The starting design was an antibody Fv of 227 residues, a heavy-chain variable domain (HC) paired with a light-chain one (LC). Its target was the sulfur carrier subunit of molybdopterin synthase from Actinomycetota, and modeling could not say reliably where on that protein it sat.

Starting design: VH: QVQLVQSGAEVKKPGASVKVSCKASGYTFIYYAINWVRQAPGQGLEWMGEIIMFFGVAYYDEKFQGRVTMTRDTSISTAYMELSRLRSDDTAVYYCARASDSDYDSLYYWGQGTTVTVSS VL: DIQMTQSPSFLSASVGDRVTITCRASQSIRDVLAWYQQKPEKAPKRLIYKASTLDSGVPSRFSGSGSGTEFTLTISSLQPEDFATYYCQQSPGASLTFGQGTKLEIK

Target: MATLRLFAQARDAAGTSSETFEADTVGGVLDQATEQFGDLFGQILGASKVWCNGEPADSATPVNANDEVAVLPPVSGG

This is the structural model for those sequences.
């Protein structure tokens, strides 16, 4: 179970600042999150930076139970 | 043991700026956001924003947009909050705070607070 | 953003009384709610997170309940050291939001 951390409008759209998901990649985490949180979250995610354990990440980046995936929305889009 | 130690009290005139520091110890600084919360005399708690230490990215409550800047210096494990164009109703105690690992949706570790007084 | 309404704003009670403080959210926040105690000239202290989970070292006379939009903090037998202001807080909005507080005075 990887942990998803959410800030600002991503937190607002999701209704939480963190959630856990069972997935093998960052892309898997984000897909399940979009399915759970809905279309508005998916739109915010598309404009956001994504990182995993302090490094920029893409959908193929592998994850495991200790990993943190973060969604950082644009500051000016606040 | 996690500690957040804030800079000392400030007295300012309207129109000035104030910069409050929050020095962290007892944990890996870059892994946790720092939140800033203020409290006017006799009033409730008011969240101002948060800064994500790893990236130095800050998100502000709408009411402070344009007047607040949150920064950090990772080399000395210190977060900063600067509030500009001060008004008398900015008189408050300003706290820095951090979540615990048990719940990222609330604030567990708090600084001692910094009193900022804005008077003409 | 989500509005939090806390009641009552002021409460006076005797040692040994059972007291209840209520917090209502303008929309469902599931169980994403915390309770804080604040004594004069001190930083807030978290008592409860996720609506009902008691922090380590918090006396068992404190309890939290609720989910969705209505939440309560209960002190089952009020003690002299419980004189304080109590705040609820939620996180699901873009901003963290506190209730306006309940000042509890002990007679």
């Amino acid at each position: 179970m990887a942990t998803l951390r959410l800030f600002a409008q991503a937190r607002d759209a999701a209704g939480t600042s963190s959630e856990t998901f069972e997935a093998d990649t960052v892309g898997g985490v984000l897909d399940q999150a979009t399915e759970q949180f809905g279309d508005l979250f998916g739109q915010i995610l598309g404009a956001s930076k994504v990182w995993c354990n302090g490094e920029p990440a893409d959908s193929a980046t592998p994850v495991n139970a200790n990993d943190e995936v973060a969604v950082l929305p644009p500051v000016s889009g606040g | 043991q996690v500690q957040l130690v804030q800079s000392g009290a400030e007295v300012k005139k309207p129109g000035a700026s104030v910069k409050v520091s929050c020095k962290a110890s007892g944990y890996t600084f870059i892994y946790y956001a720092i939140n800033w919360v203020r409290q006017a005399p006799g009033q409730g708690l008011e969240w101002m924003g948060e800064i994500i230490m790893f990236f130095g990215v800050a998100y502000y409550d709408e009411k402070f947009q344009g007047r607040v800047t949150m920064t950090r210096d990772t080399s000395i494990s210190t977060a900063y909050m600067e509030l500009s164009r001060l008004r008398s109703d900015d008189t408050a105690v300003y706290y820095c705070a951090r979540a615990s690992d048990s719940d990222y949706d609330s604030l567990y570790y708090w600084g001692q607070g910094t009193t900022v007084t804005v008077s003409s | 953003d989500i509005q939090m309404t806390q009641s009552p704003s002021f409460l006076s009670a005797s040692v040994g009384d059972r007291v209840t403080i209520t917090c209502r959210a303008s929309q469902s926040i599931r169980d994403v709610l915390a309770w804080y105690q604040q004594k004069p000239e001190k930083a807030p202290k978290r008592l409860i997170y996720k609506a009902s989970t008691l922090d380590s070292g918090v006396p068992s006379r404190f309890s939290g309940s609720g989910s969705g939009t209505e939440f309560t903090l209960t002190i089952s037998s009020l003690q002299p050291e419980d004189f304080a202001t109590y705040y609820c807080q939620q996180s699901p909005g873009a901003s963290l939001t506190f209730g306006q507080g309940t000042k509890l005075e002990i007679k």

All structures and outcomes here were computed, not measured in an experiment. A script chose the replacements and applied them to the parent, meaning the best design so far. Binder residues are marked HC or LC and numbered sequentially along each chain.

## Design 1: HC Tyr104Lys

Once HC Tyr104Lys was introduced, the Fv became a weaker predicted binder. The replacement exchanged an aromatic ring in CDR-H3 for a flexible, positive side chain. Neither version could be placed reliably on the target, so no contacts explained the loss, and the starting design remained the parent.

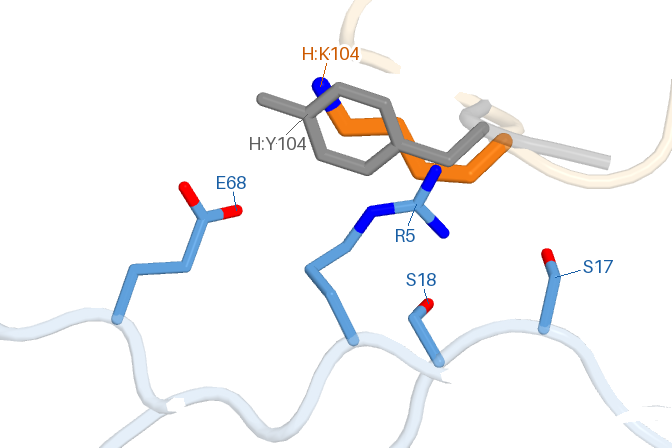
HC Tyr104Lys, with the old side chain in gray, the new one in orange, and target Arg5, Ser17, Ser18 and Glu68 in blue. In every panel, a dashed line is a polar contact in that particular model; some don't hold up in repeat predictions, and the text doesn't count them.

## Design 2: HC Tyr32Pro + Tyr104Lys + Asp105Asn

The prediction for HC Tyr32Pro + Tyr104Lys + Asp105Asn was a gain in binding. The Fv now had a defined position. HC Lys104 lay against target Arg5 and Ser18 and made a backbone hydrogen bond to Ser17. HC Asn105 hydrogen-bonded to target Thr16 and Ser17, including the latter's backbone, while HC Pro32 in CDR-H1 made no lasting contact.

An amide can both donate and accept hydrogen bonds, which may suit this hydroxyl-rich patch. No single replacement could take the credit, though, and the lysine alone had been unfavorable. All three were carried forward.

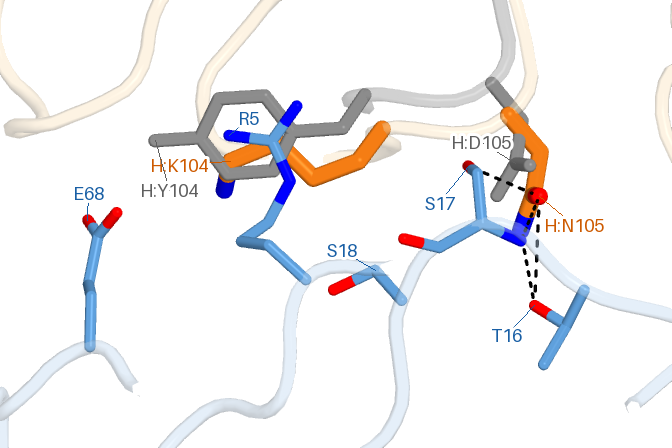
HC Tyr104Lys and Asp105Asn with target Arg5, Thr16, Ser17, Ser18 and Glu68.

## Design 3: HC Tyr31Phe

Set against the parent, HC Tyr31Phe was a stronger predicted binder. The CDR-H1 tyrosine had hydrogen-bonded to the backbone of target Asn53 and Gly54. Phenylalanine gave up those bonds and the Gly54 contact but still rested against Asn53, Glu68 and Ala70. It also kept a backbone hydrogen bond to target Arg5, added one to Glu68 and leaned on Arg5. Losing the hydroxyl may have let the residue settle better against the target's strands. This became the parent.

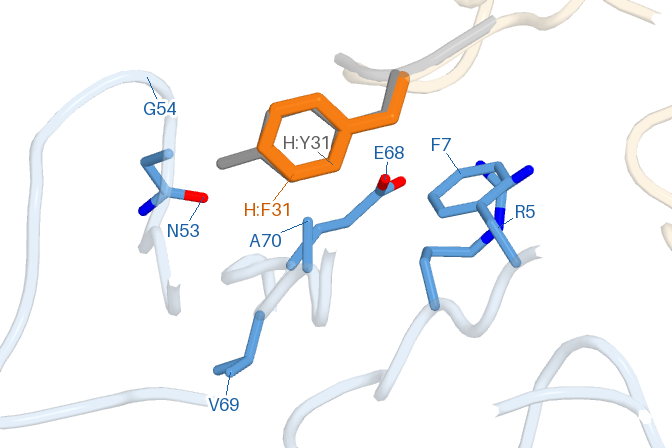
HC Tyr31Phe with target Arg5, Asn53, Gly54, Glu68 and Ala70.

## Design 4: LC Pro92Ala

When LC Pro92Ala was compared with the parent, its computed binding was judged better. Both residues met target Gly15 from CDR-L3, but the proline's backbone hydrogen bond with target Asp12 disappeared, as did one from LC Ser91 to target Arg11. The contacts did not explain the gain, although removing the rigid ring may have relaxed the loop. The alanine was kept.

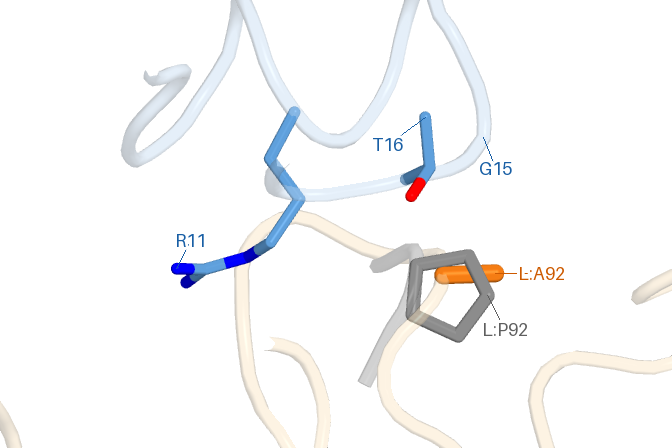
LC Pro92Ala with target Arg11, Gly15 and Thr16.

## Design 5: LC Ser91Gly

Modeling suggested that with LC Ser91Gly the binder gained affinity. Serine and glycine alike only grazed target Arg11 and Thr16, so any benefit probably came indirectly, through extra room or backbone freedom in CDR-L3. This design became the parent.

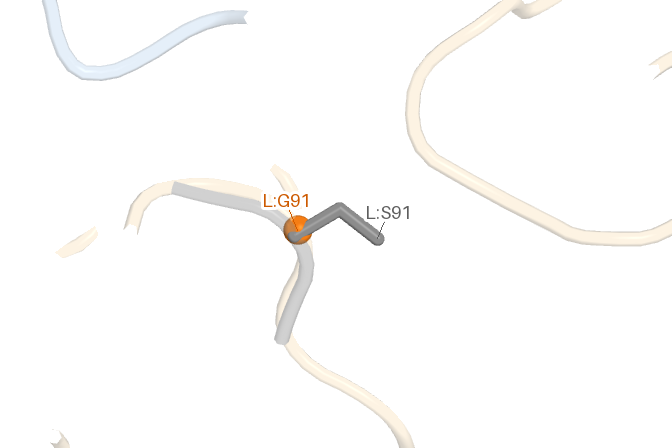
LC Ser91Gly, with no target residue near enough to be drawn.

## Design 6: HC Phe29Ala

With HC Phe29Ala in place, predicted binding was neither tighter nor weaker. The CDR-H1 ring had rested on target Arg5, whereas alanine made no steady contact, and positive HC Lys104 now sat close to that arginine. The ring appeared dispensable, but the parent was retained.

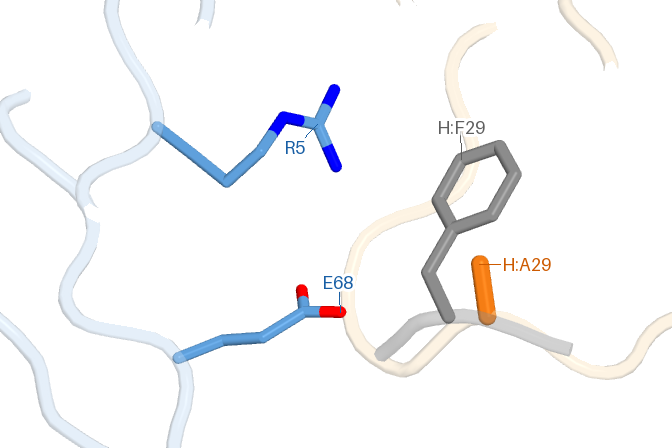
HC Phe29Ala with target Arg5 and Glu68.

## Design 7: HC Ala33Val

The computed binding call for HC Ala33Val was no change. Alanine had only brushed target Phe7, and the larger valine made fuller contact with the ring. That added hydrophobic contact brought no evident benefit, and the replacement was dropped.

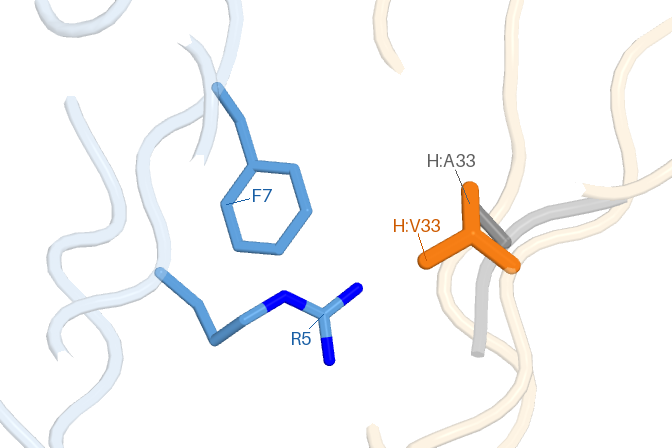
HC Ala33Val with target Arg5 and Phe7.

## Design 8: LC Ala92Phe

Next to the parent, LC Ala92Phe was predicted to be a far weaker binder. Phenylalanine still met target Gly15, but HC Tyr59 lost its packing against target Pro73. Since alanine outdid both proline and phenylalanine here, the position seemed to favor a small, unconstrained residue, and the bulky ring may have shifted the Fv. Alanine stayed.

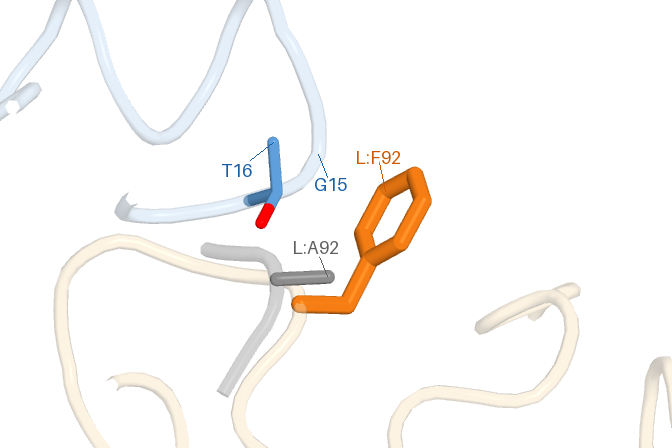
LC Ala92Phe with target Gly15 and Thr16.

## Design 9: LC Gly93Gln

LC Gly93Gln was weighed against the parent, and its modeled binding was judged equivalent. Glycine's backbone hydrogen bond to target Arg11 gave way to glutamine lying against Asp12. LC Gly91 and Ala94 gained backbone hydrogen bonds to target Arg11 and Asp12, respectively. Meanwhile HC Glu50 lost its salt bridge to target Arg11, and HC Tyr59 lost its hydrogen bond and packing with target Pro73. Gains and losses may have canceled, and the parent stood.

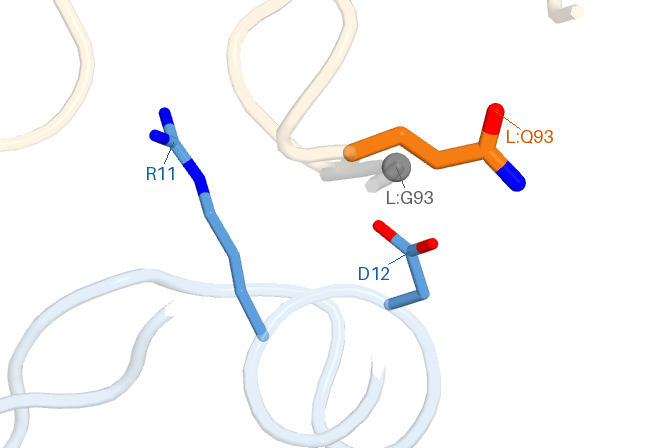
LC Gly93Gln with target Arg11 and Asp12.

## Design 10: HC Phe55Leu

Modeling indicated that the binder retained its affinity after HC Phe55Leu. In CDR-H2, phenylalanine had covered target Trp51, Ala70 and Leu72. Leucine reached only Trp51 and Leu72, and neighboring HC Phe54 lost its contact with that tryptophan. An aliphatic side chain apparently served this hydrophobic patch about as well, but it was not adopted.

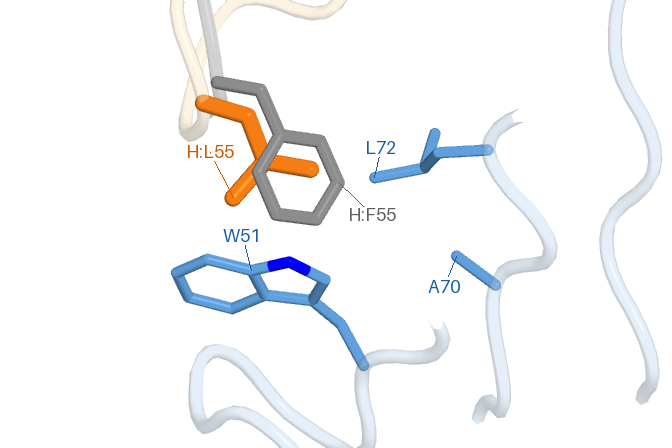
HC Phe55Leu with target Trp51, Ala70 and Leu72.

## Design 11: HC Phe29Ser

Introducing HC Phe29Ser made the Fv neither a tighter nor a weaker predicted binder. Serine replaced the ring's packing against target Arg5 with hydrogen bonds to Arg5 and Glu68, while HC Lys104 again approached the like-charged arginine. Aromatic, small and polar residues had all fared similarly here, and the parent kept its phenylalanine.

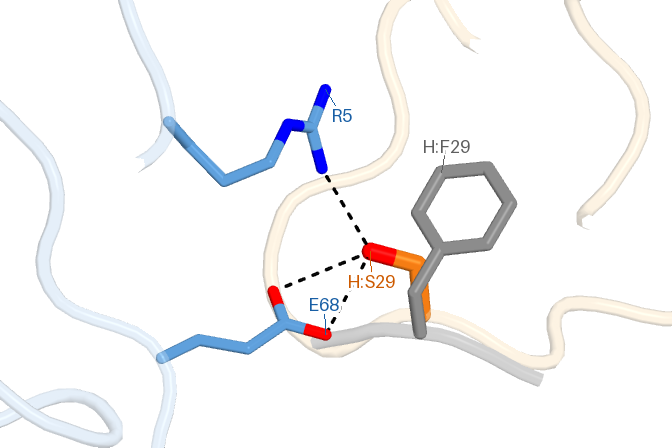
HC Phe29Ser with target Arg5 and Glu68.

## Design 12: HC Ile30Leu

For HC Ile30Leu, the prediction was no change in binding. Both isomers sat against target Asn53 and Glu68 and made a backbone hydrogen bond to Glu68. Moving the side chain's branch point seemed immaterial, and isoleucine remained.

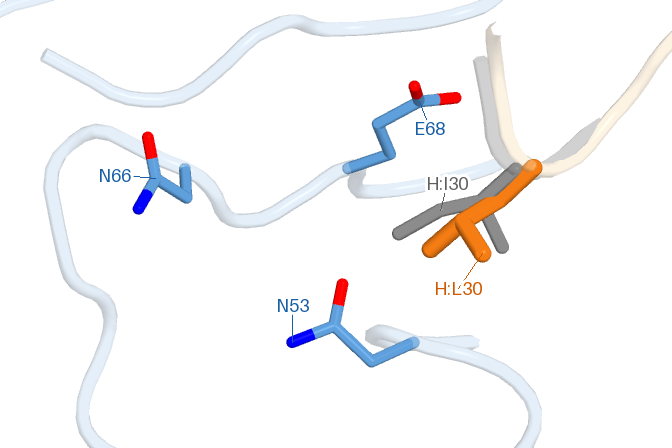
HC Ile30Leu with target Asn53, Asn66 and Glu68.

## Design 13: HC Ile30Thr

The HC Ile30Thr variant, set against the parent, was an equivalent binder in the model. The smaller, more polar threonine preserved the same contacts with target Asn53 and Glu68. This position may work mainly through its backbone hydrogen bond, which all three residues supplied. The parent was unchanged.

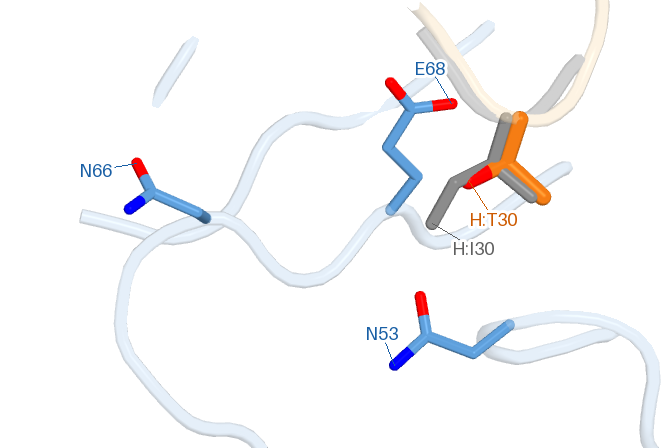
HC Ile30Thr with target Asn53, Asn66 and Glu68.

## Design 14: HC Glu50Lys

Compared with the parent, HC Glu50Lys was judged far worse in predicted binding. The CDR-H2 glutamate had formed a salt bridge with target Arg11, and with lysine the Fv could no longer be placed reliably. Design 9 had lost that bridge without a net penalty, so putting a positive charge near the arginine was the likelier cause. Glutamate was retained.

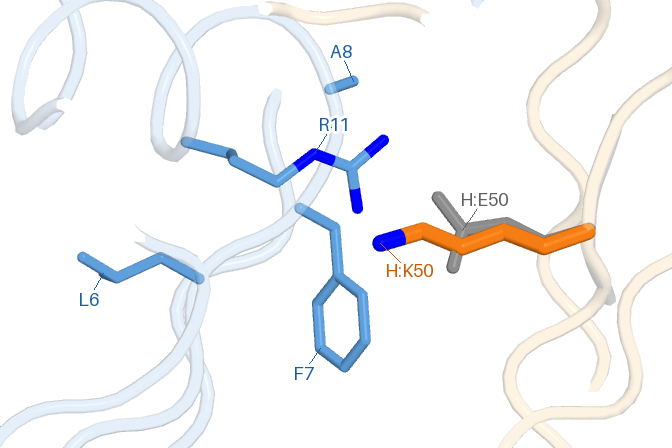
HC Glu50Lys laid onto the parent's pose, with target Leu6, Phe7, Ala8 and Arg11.

## Design 15: HC Asn105Ile

Modeling suggested a large loss of affinity upon HC Asn105Ile. Isoleucine touched target Ser17 but could not reproduce asparagine's hydrogen bonds to Thr16 and Ser17. HC Lys104 also lost its hold on target Ser17 and Ser18, and LC Arg30 its hydrogen bond to the backbone of target Gly15. A new contact between LC Leu96 and target Arg11 evidently did not make up for this polar network. Asparagine stayed.

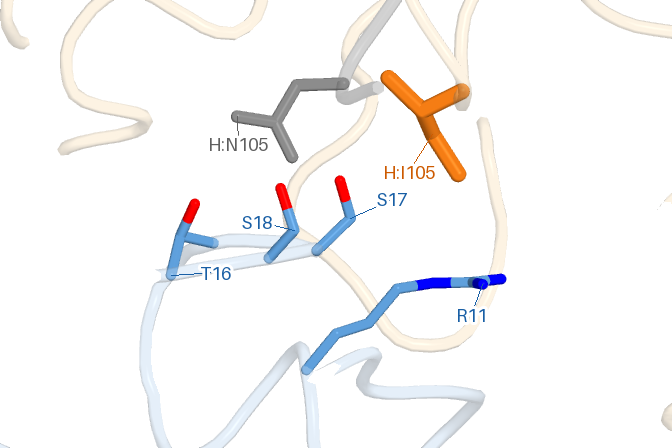
HC Asn105Ile with target Arg11, Thr16, Ser17 and Ser18.

## Design 16: HC Pro32Ala + HC Phe55Tyr + LC Gly91Ala

Once HC Pro32Ala + HC Phe55Tyr + LC Gly91Ala were introduced, the Fv became a far weaker predicted binder. HC Ala32 lost proline's glancing contact with target Arg5. HC Tyr55 still covered target Trp51, Ala70 and Leu72 and added Gly54, while LC Ala91 skimmed target Gly15 and Ser17 as well as Arg11 and Thr16. These modest changes did not explain so large a drop, and no replacement could be blamed individually. None was kept.

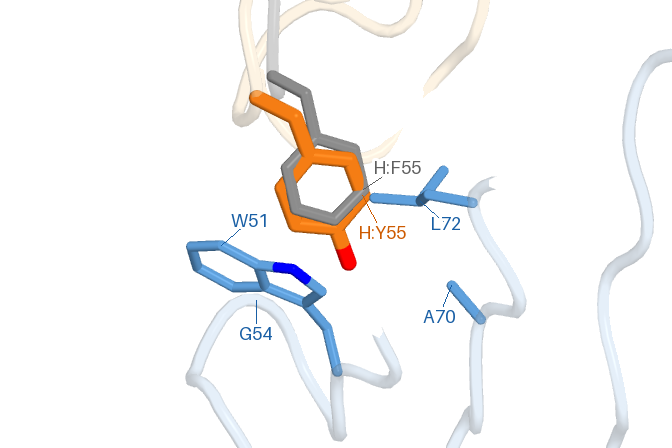
HC Phe55Tyr with target Trp51, Gly54, Ala70 and Leu72.

## The best design and what the target favored

Design 5 was the best overall, with a confidently modeled interface and far better predicted binding than the start. It carried HC Tyr31Phe + Tyr32Pro + Tyr104Lys + Asp105Asn and LC Ser91Gly + Pro92Ala.

Final design: VH: QVQLVQSGAEVKKPGASVKVSCKASGYTFIFPAINWVRQAPGQGLEWMGEIIMFFGVAYYDEKFQGRVTMTRDTSISTAYMELSRLRSDDTAVYYCARASDSDKNSLYYWGQGTTVTVSS VL: DIQMTQSPSFLSASVGDRVTITCRASQSIRDVLAWYQQKPEKAPKRLIYKASTLDSGVPSRFSGSGSGTEFTLTISSLQPEDFATYYCQQGAGASLTFGQGTKLEIK

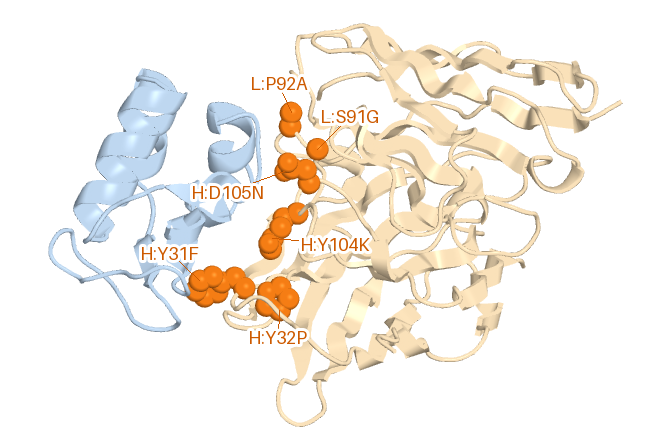
The final complex, with the target in pale blue, the binder in pale orange and the side chains that differ from the start as orange spheres.

The predictions favored hydrophobic side chains over the target's strands: phenylalanine rather than tyrosine at HC 31, beside target Glu68 and Ala70, and phenylalanine or leucine at HC 55, against target Trp51 and Leu72. HC Ile52, Phe54 and Tyr59 extended this surface toward target Phe7, Trp51 and Pro73, though they were never varied. HC 29, 30 and 33 tolerated the replacements tried without improving.

On the polar side, the predictions favored a hydrogen-bonding asparagine at HC 105 for target Thr16 and Ser17, and glutamate at HC 50 opposite target Arg11. HC Lys104 joined that surface but was favored only in company with other replacements. CDR-L3 did best with small residues, glycine at LC 91 and alanine at LC 92, while the backbone of LC Gly93 and Ala94 engaged target Arg11. The changes to avoid were a positive charge at HC 50, a hydrophobic side chain at HC 105 and a bulky ring at LC 92.